Engineer: The target is an archaeal ArsR family transcriptional regulator: MDPLCVTKMLSDEYTVKILTATFKMPRSANYLSVKFNIPIAACYRRIRELEKMRLIHISEKILTPRGKRVSLYQSNLKSAHLTFENGKLKALLELSGHQDGEEVAIWNAIQN

The starting nanobody, numbered sequentially rather than by an antibody scheme: EVQLVESGGGLVQAGGSLRLSCVASGITLSRYGVAWYRQPPGNERDWVATIDDDDTDYADSVKGRFTVSRDNAKNTLYLQMNSLEPEDTATYYCWDNLEDIWGQGTLVTVSS

Backbone model:
């Protein structure tokens, strides 16, 4: 994962709200859209980008009594550290796993 | 018929208390993402509190003063509002995010 991509993601207010709100409890896109006044299309676009980066996942799919299909999203991101030292940008991410304990992923990409 | 019906609003002096109720009929309130919102006169609808099972979360402006709870046997969501301030004046709505349904609202007016 490119450290610049991580920096851009974490500077985006909508993305941070989505990651924060989905850490403890899974949430629907509609919940996030209404709670944070994020246009629903913008909310889904951020969720799709976060899924590609493996920072969020579908925790559960629900079929409501009225026949709506709703995905609940939950953040995998436990911590993120951005360091600029000796002319190098580094990103260190800690992700949670969904099998038998926590999974830690470390990306060291260097370029400005 | 699927409905959420709020009640318990009224006129109260600053420093006073009110308890709001939201009774669901035609559905069982969702286990996750059931929330209270409020709309001050002439303003947008703001998030107040969410309850997920027994886990609760509050807007900063109401923390320590408001308590959200639910009674599953009565299919009812509650909002206990203490130490009310004039800035709490609003129409209060309950919302079930999975079915995406809102109540009609109950007006709370806090006078100085």
């Amino acid at each position: 994962m490119d450290p610049l991509c991580v920096t851009k993601m974490l500077s985006d207010e909508y993305t941070v709200k989505i990651l924060t709100a989905t850490f403890k409890m899974p949430r629907s896109a509609n919940y996030l859209s209404v709670k944070f006044n994020i246009p629903i299309a913008a909310c889904y676009r951020r969720i799709r980008e976060l899924e590609k980066m493996r920072l969020i996942h579908i925790s559960e799919k629900i079929l409501t009594p009225r026949g709506k299909r709703v995905s609940l999203y939950q953040s995998n991101l436990k911590s993120a550290h951005l360091t600029f030292e000796n002319g190098k940008l580094k990103a260190l991410l800690e992700l949670s796993g969904h099998q038998d304990g926590e999974e830690v992923a470390i990306w060291n990409a260097i370029q400005n | 018929e699927v409905q959420l019906v709020e009640s318990g609003g009224g006129l109260v002096q600053a420093g006073g208390s009110l308890r709001l109720s939201c009774v669901a009929s035609g559905i069982t309130l969702s286990r996750y993402g059931v929330a209270w919102y409020r709309q001050p006169p002439g303003n947008e609808r703001d998030w107040v509190a969410t309850i997920d099972d027994d886990d609760t979360d509050y807007a900063d402006s109401v923390k320590g003063r408001f308590t959200v709870s639910r009674d599953n046997a009565k299919n009812t969501l509650y909002l206990q509002m203490n130490s009310l301030e004039p800035e709490d004046t609003a129409t209060y709505y309950c919302w079930d995010n999975l079915e995406d349904i809102w109540g009609q609202g109950t007006l709370v007016t806090v006078s100085s």

Analyst: All structures and outcomes here come from computed predictions, not measurements.

Engineer: The first mutation is D to K at position 52, in CDR2. The aspartate rests against target M25 and forms a salt bridge with target R27. Is this variant predicted to bind worse than the starting design?

Analyst: Yes, far worse, and it has no reliable pose. Lysine probably turns the attraction to R27 into repulsion.

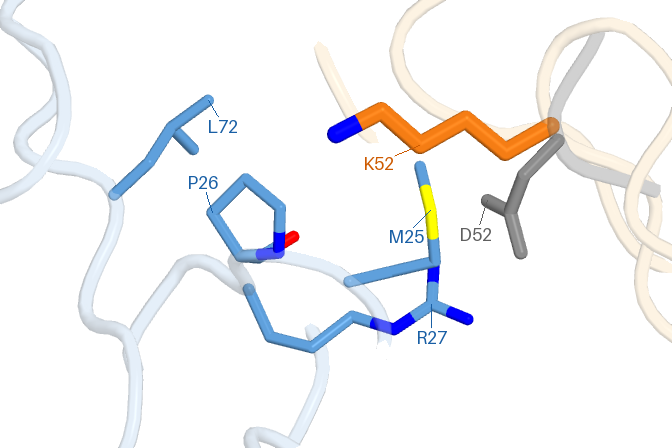
D to K at position 52, laid onto the earlier pose near target M25 and R27, with the old side chain gray, the new one orange and target residues blue. The close-ups each come from a single predicted structure, whose polar contacts are dashed; the text follows the consensus of the predictions, so the two can differ.

Engineer: Y32 in CDR1 lies against target M25. Does Y to W at position 32 strengthen predicted binding?

Analyst: No, it stays about the same. Tryptophan also lies against M25, so the larger ring seems to add little.

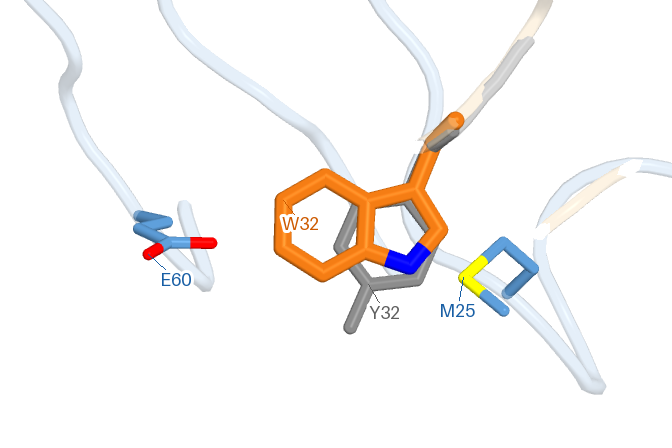
Y to W at position 32, with target M25 and E60.

Engineer: Back to the aspartate paired with target R27. What is the predicted consequence of D to S at position 52?

Analyst: Decline. The complex cannot be placed with confidence. Serine brings no repulsion, which suggests the negative charge itself matters, and D52 stays.

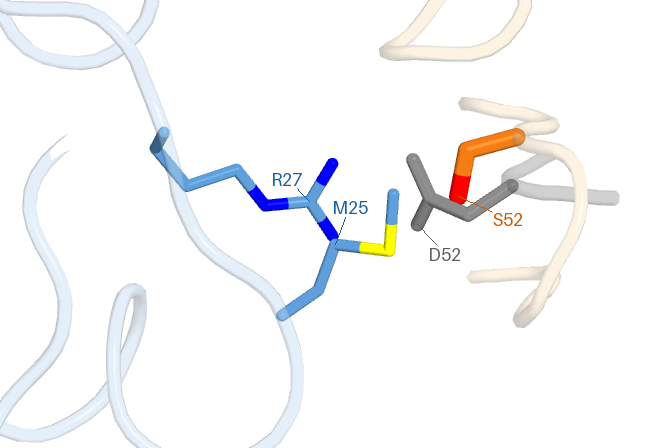
D to S at position 52, with target M25 and R27.

Engineer: D100 in CDR3 hydrogen-bonds to target N30. Does D to W at position 100 compromise predicted binding?

Analyst: Yes, it does, and no dependable pose emerges. The bulky ring may fit poorly beside the helix carrying N30.

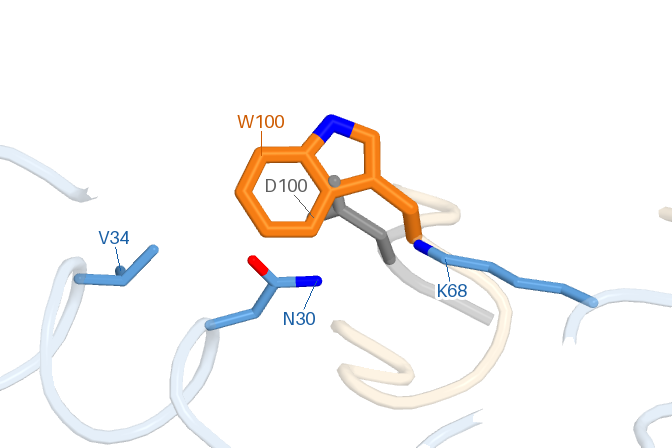
D to W at position 100, with target N30, V34 and K68.

Engineer: Does D to Q at position 100, replacing that same partner of target N30, leave predicted affinity unchanged?

Analyst: No, it actually increases. Glutamine settles against target K68, while binder N97 gains a hydrogen bond to N30. A flexible, neutral side chain may let the loop sit better. This becomes the best design so far.

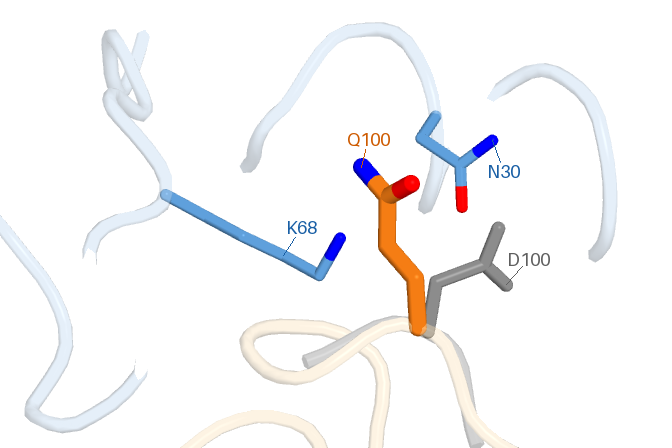
D to Q at position 100, with target N30 and K68.

Engineer: D55 in CDR2 only grazes target M25. Is D to E at position 55 likely to gain or lose affinity?

Analyst: Likely neither; predicted affinity holds. Glutamate makes no lasting contact with the target, so this position seems peripheral. D55 stays.

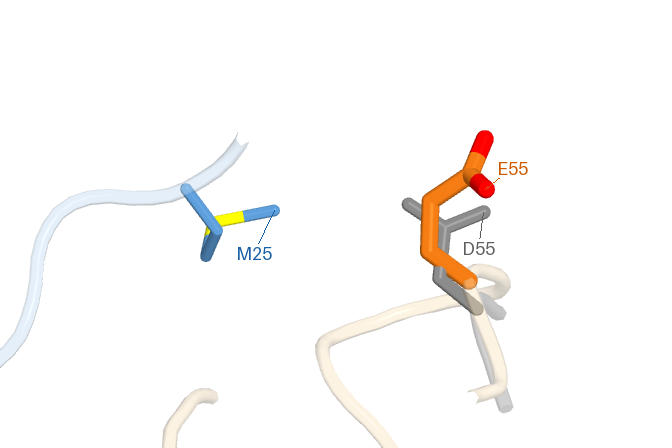
D to E at position 55, with target M25.

Engineer: Binder I27, in CDR1, leans on target R66. Is the variant with I to D at position 27 predicted to bind worse than the best design so far?

Analyst: Yes, much worse, with no trustworthy pose. An acid near arginine sounds attractive, but isoleucine probably supplies nonpolar packing that aspartate cannot.

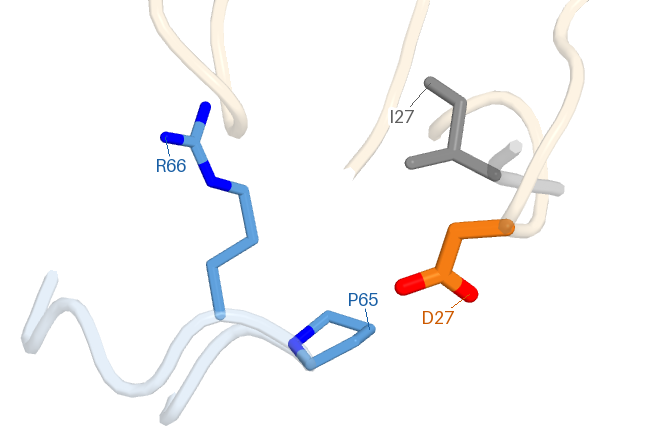
I to D at position 27, with target P65 and R66.

Engineer: E99 in CDR3 meets target R66 through packing, a salt bridge and a backbone hydrogen bond. Does E to Y at position 99 strengthen predicted binding?

Analyst: No, it gets far weaker, and the pose is uncertain. Tyrosine can stack on arginine, but that apparently cannot replace a well-placed carboxylate.

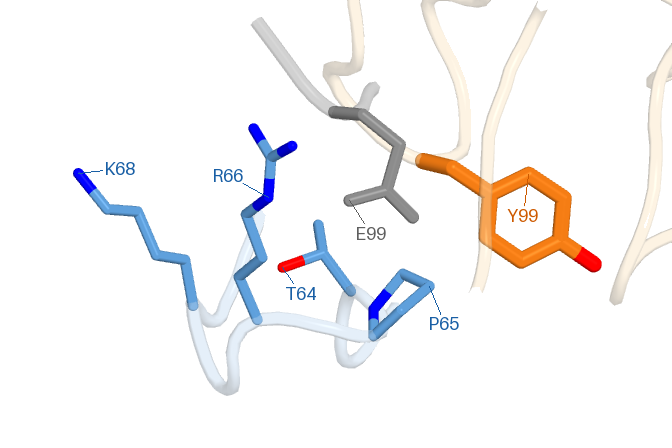
E to Y at position 99, with target T64, R66 and K68.

Engineer: Next door, L98 sits against I62 on a target strand. What is the prediction for L to P at position 98?

Analyst: Decline, and a steep one, without a convincing pose. Proline removes leucine's hydrophobic reach and restricts the backbone, and either could unsettle CDR3.

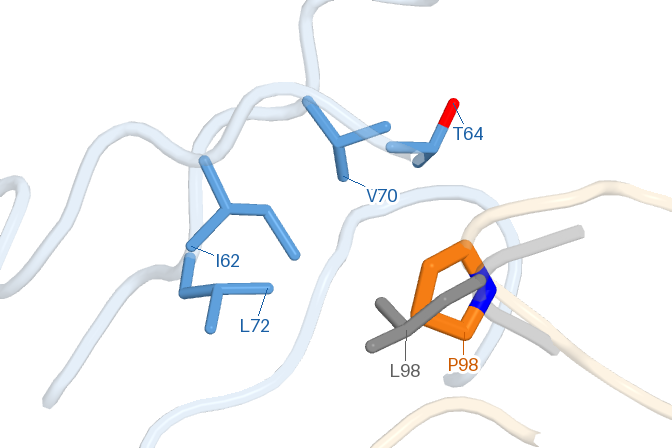
L to P at position 98, with target I62, V70 and L72.

Engineer: Returning to the glutamate paired with target R66, does E to D at position 99 compromise predicted binding?

Analyst: Yes, severely, and no reliable pose remains. Aspartate keeps the charge but is one carbon shorter, so reach probably matters too. E99 stays.

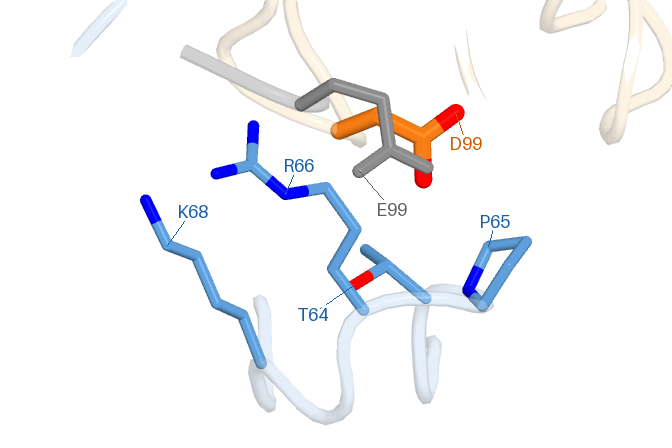
E to D at position 99, with target T64, R66 and K68.

Engineer: N97 in CDR3 hydrogen-bonds to target S28 and N30 and rests on target Y31. Does N to D at position 97 leave predicted affinity unchanged?

Analyst: No, it rises. Aspartate keeps those contacts and adds a hydrogen bond to the backbone of Y31. A carboxylate likely suits the exposed backbone NH groups at the start of this helix. The best design so far now carries D97 and Q100.

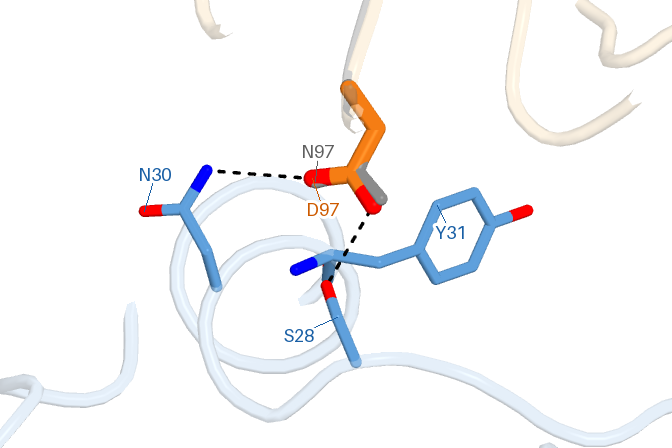
N to D at position 97, with target S28, N30 and Y31.

Engineer: G33 in CDR1 just brushes target R27 and Y31. Would G to F at position 33 gain or lose affinity?

Analyst: It is predicted to lose a great deal, and its pose is unresolved. There is probably no room for a ring where glycine lets the surfaces approach.

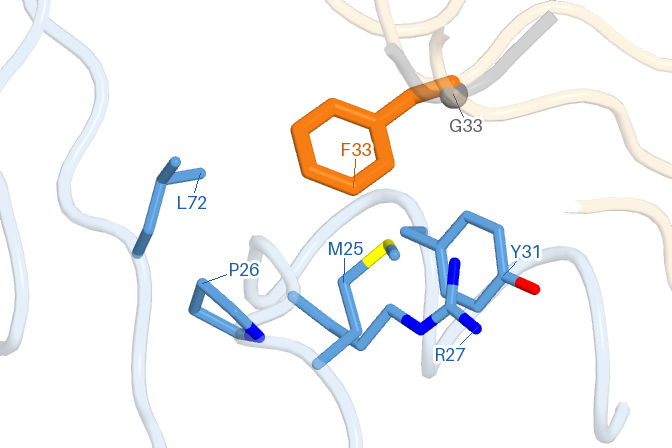
G to F at position 33, with target R27 and Y31.

Engineer: Binder D97 now bonds to target S28, N30 and Y31. Is the variant with D to S at position 97 predicted to bind worse?

Analyst: Yes, worse. Serine still rests on Y31 and has a backbone hydrogen bond with N30, but the bonds to S28 and Y31 go. Binder W95 gains packing on N30 and Y31, and binder E99 a hydrogen bond to target T64, yet these apparently cannot replace the carboxylate's network. D97 stays.

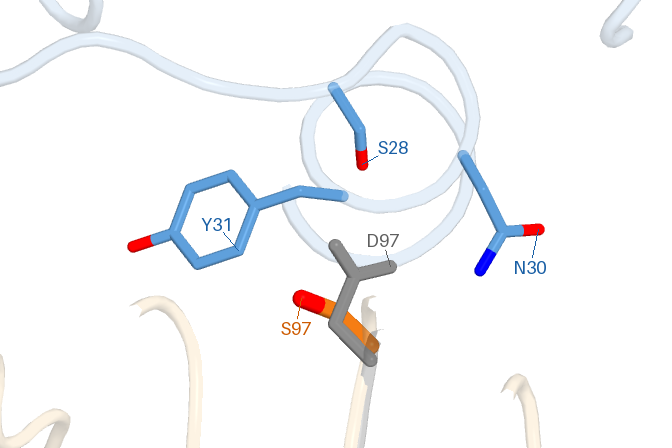
D to S at position 97, with target S28, N30 and Y31.

Engineer: In the best design so far, W95 in CDR3 makes only faint contact with target N30 and V34. Does W to Y at position 95 strengthen predicted binding?

Analyst: Yes, it does. Tyrosine hydrogen-bonds to N30 and packs against V34, and binder E99 gains a hydrogen bond to target T64. A smaller ring with a hydroxyl seems to suit this partly polar helix face. Y95 is carried forward with D97 and Q100.

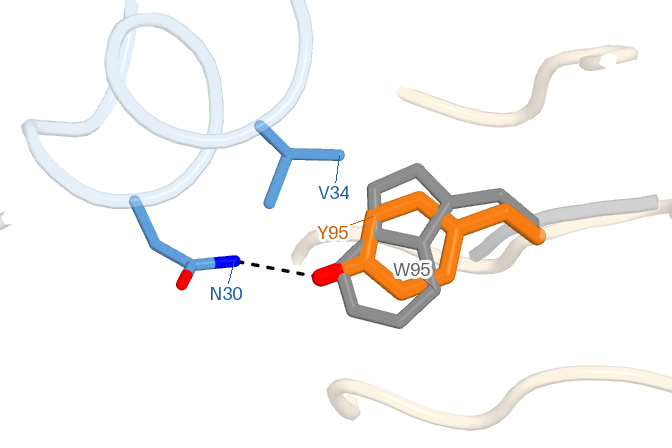
W to Y at position 95, with target N30 and V34.

Engineer: D57 in CDR2 now hardly reaches target K35. What is the predicted effect of D to E at position 57?

Analyst: None. Glutamate forms salt bridges with target R27 and K35, yet predicted binding is about the same. The contacts do not explain that, and D57 stays.

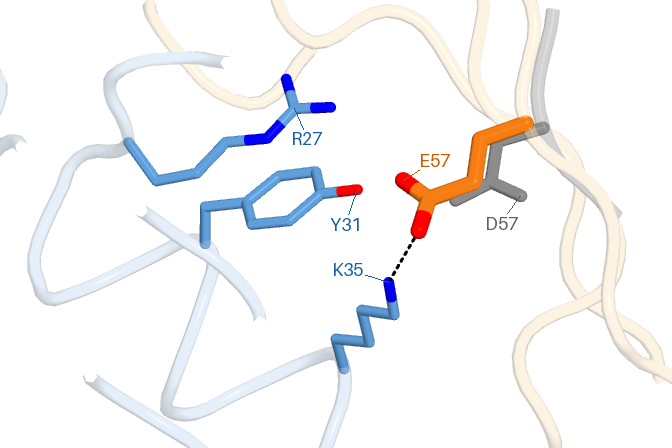
D to E at position 57, with target R27, Y31 and K35.

Engineer: Binder I27 still leans on target R66. Does I to R at position 27 compromise predicted binding?

Analyst: Yes, it does. Arginine lies against target P65 instead. Binder Y32 gains contact with target M25, but binder E99 loses its hydrogen bond to target T64. With both charges faring poorly here, nonpolar contact with R66 seems preferred.

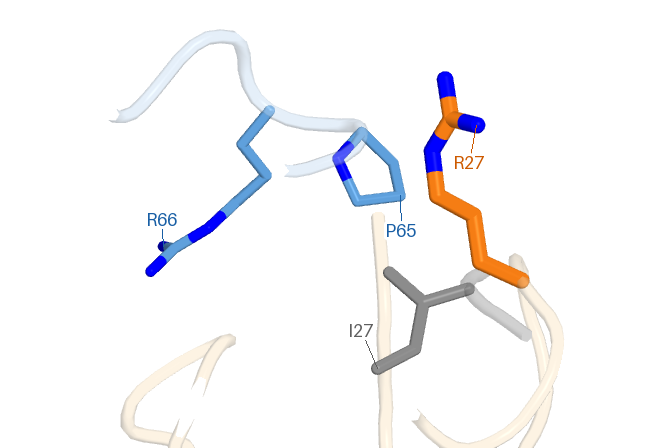
I to R at position 27, with target P65 and R66.

Engineer: Does I to L at position 27, at that same contact with target R66, leave predicted affinity intact?

Analyst: Yes, it is about the same. Leucine only skims R66, so nonpolar character may matter more than the exact contact. I27 stays.

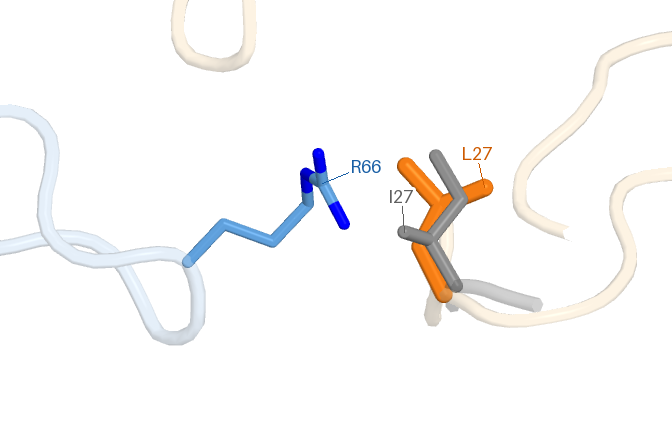
I to L at position 27, with target R66.

Engineer: Which design is best overall?

Analyst: The one with D to Q at position 100, N to D at position 97 and W to Y at position 95. It is predicted to bind far better than the start, with a confidently modelled interface: EVQLVESGGGLVQAGGSLRLSCVASGITLSRYGVAWYRQPPGNERDWVATIDDDDTDYADSVKGRFTVSRDNAKNTLYLQMNSLEPEDTATYYCYDDLEQIWGQGTLVTVSS

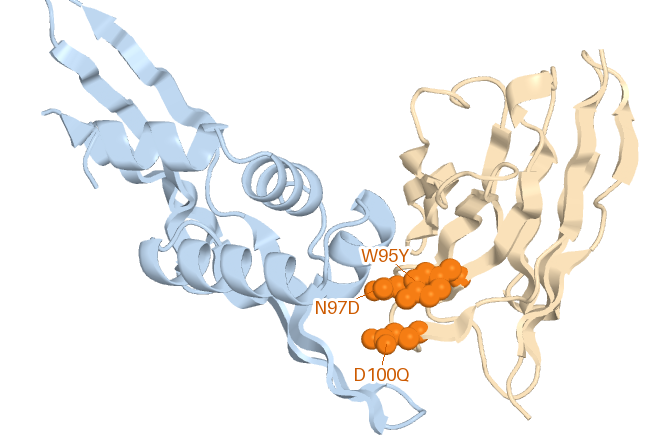
The final complex, with the target pale blue, the binder pale orange and the side chains that differ from the start as orange spheres.

Engineer: What does this target want from a binder?

Analyst: The predictions favor a CDR3 fitted to the target helix carrying N30, Y31 and V34. That means aspartate at binder position 97 for the hydrogen-bond network, tyrosine at 95 to bond and pack, and glutamine at 100, which ends up against N30. Binder T50 bonds to Y31, while framework Y37, W47 and W102 cover target V34 and K35, though none of those four is varied.

They also favor an acid for each of two target arginines: binder D52 for R27, and binder E99, with its full length, for R66. Binder position 27 does best nonpolar, and glycine at 33 and leucine at 98 are worth keeping. The conservative swaps at 32, 55 and 57 make little difference. The predictions argue against losing either acid, shortening E99, placing a charge at 27, putting proline at 98, or adding a bulky ring at 33 or 100.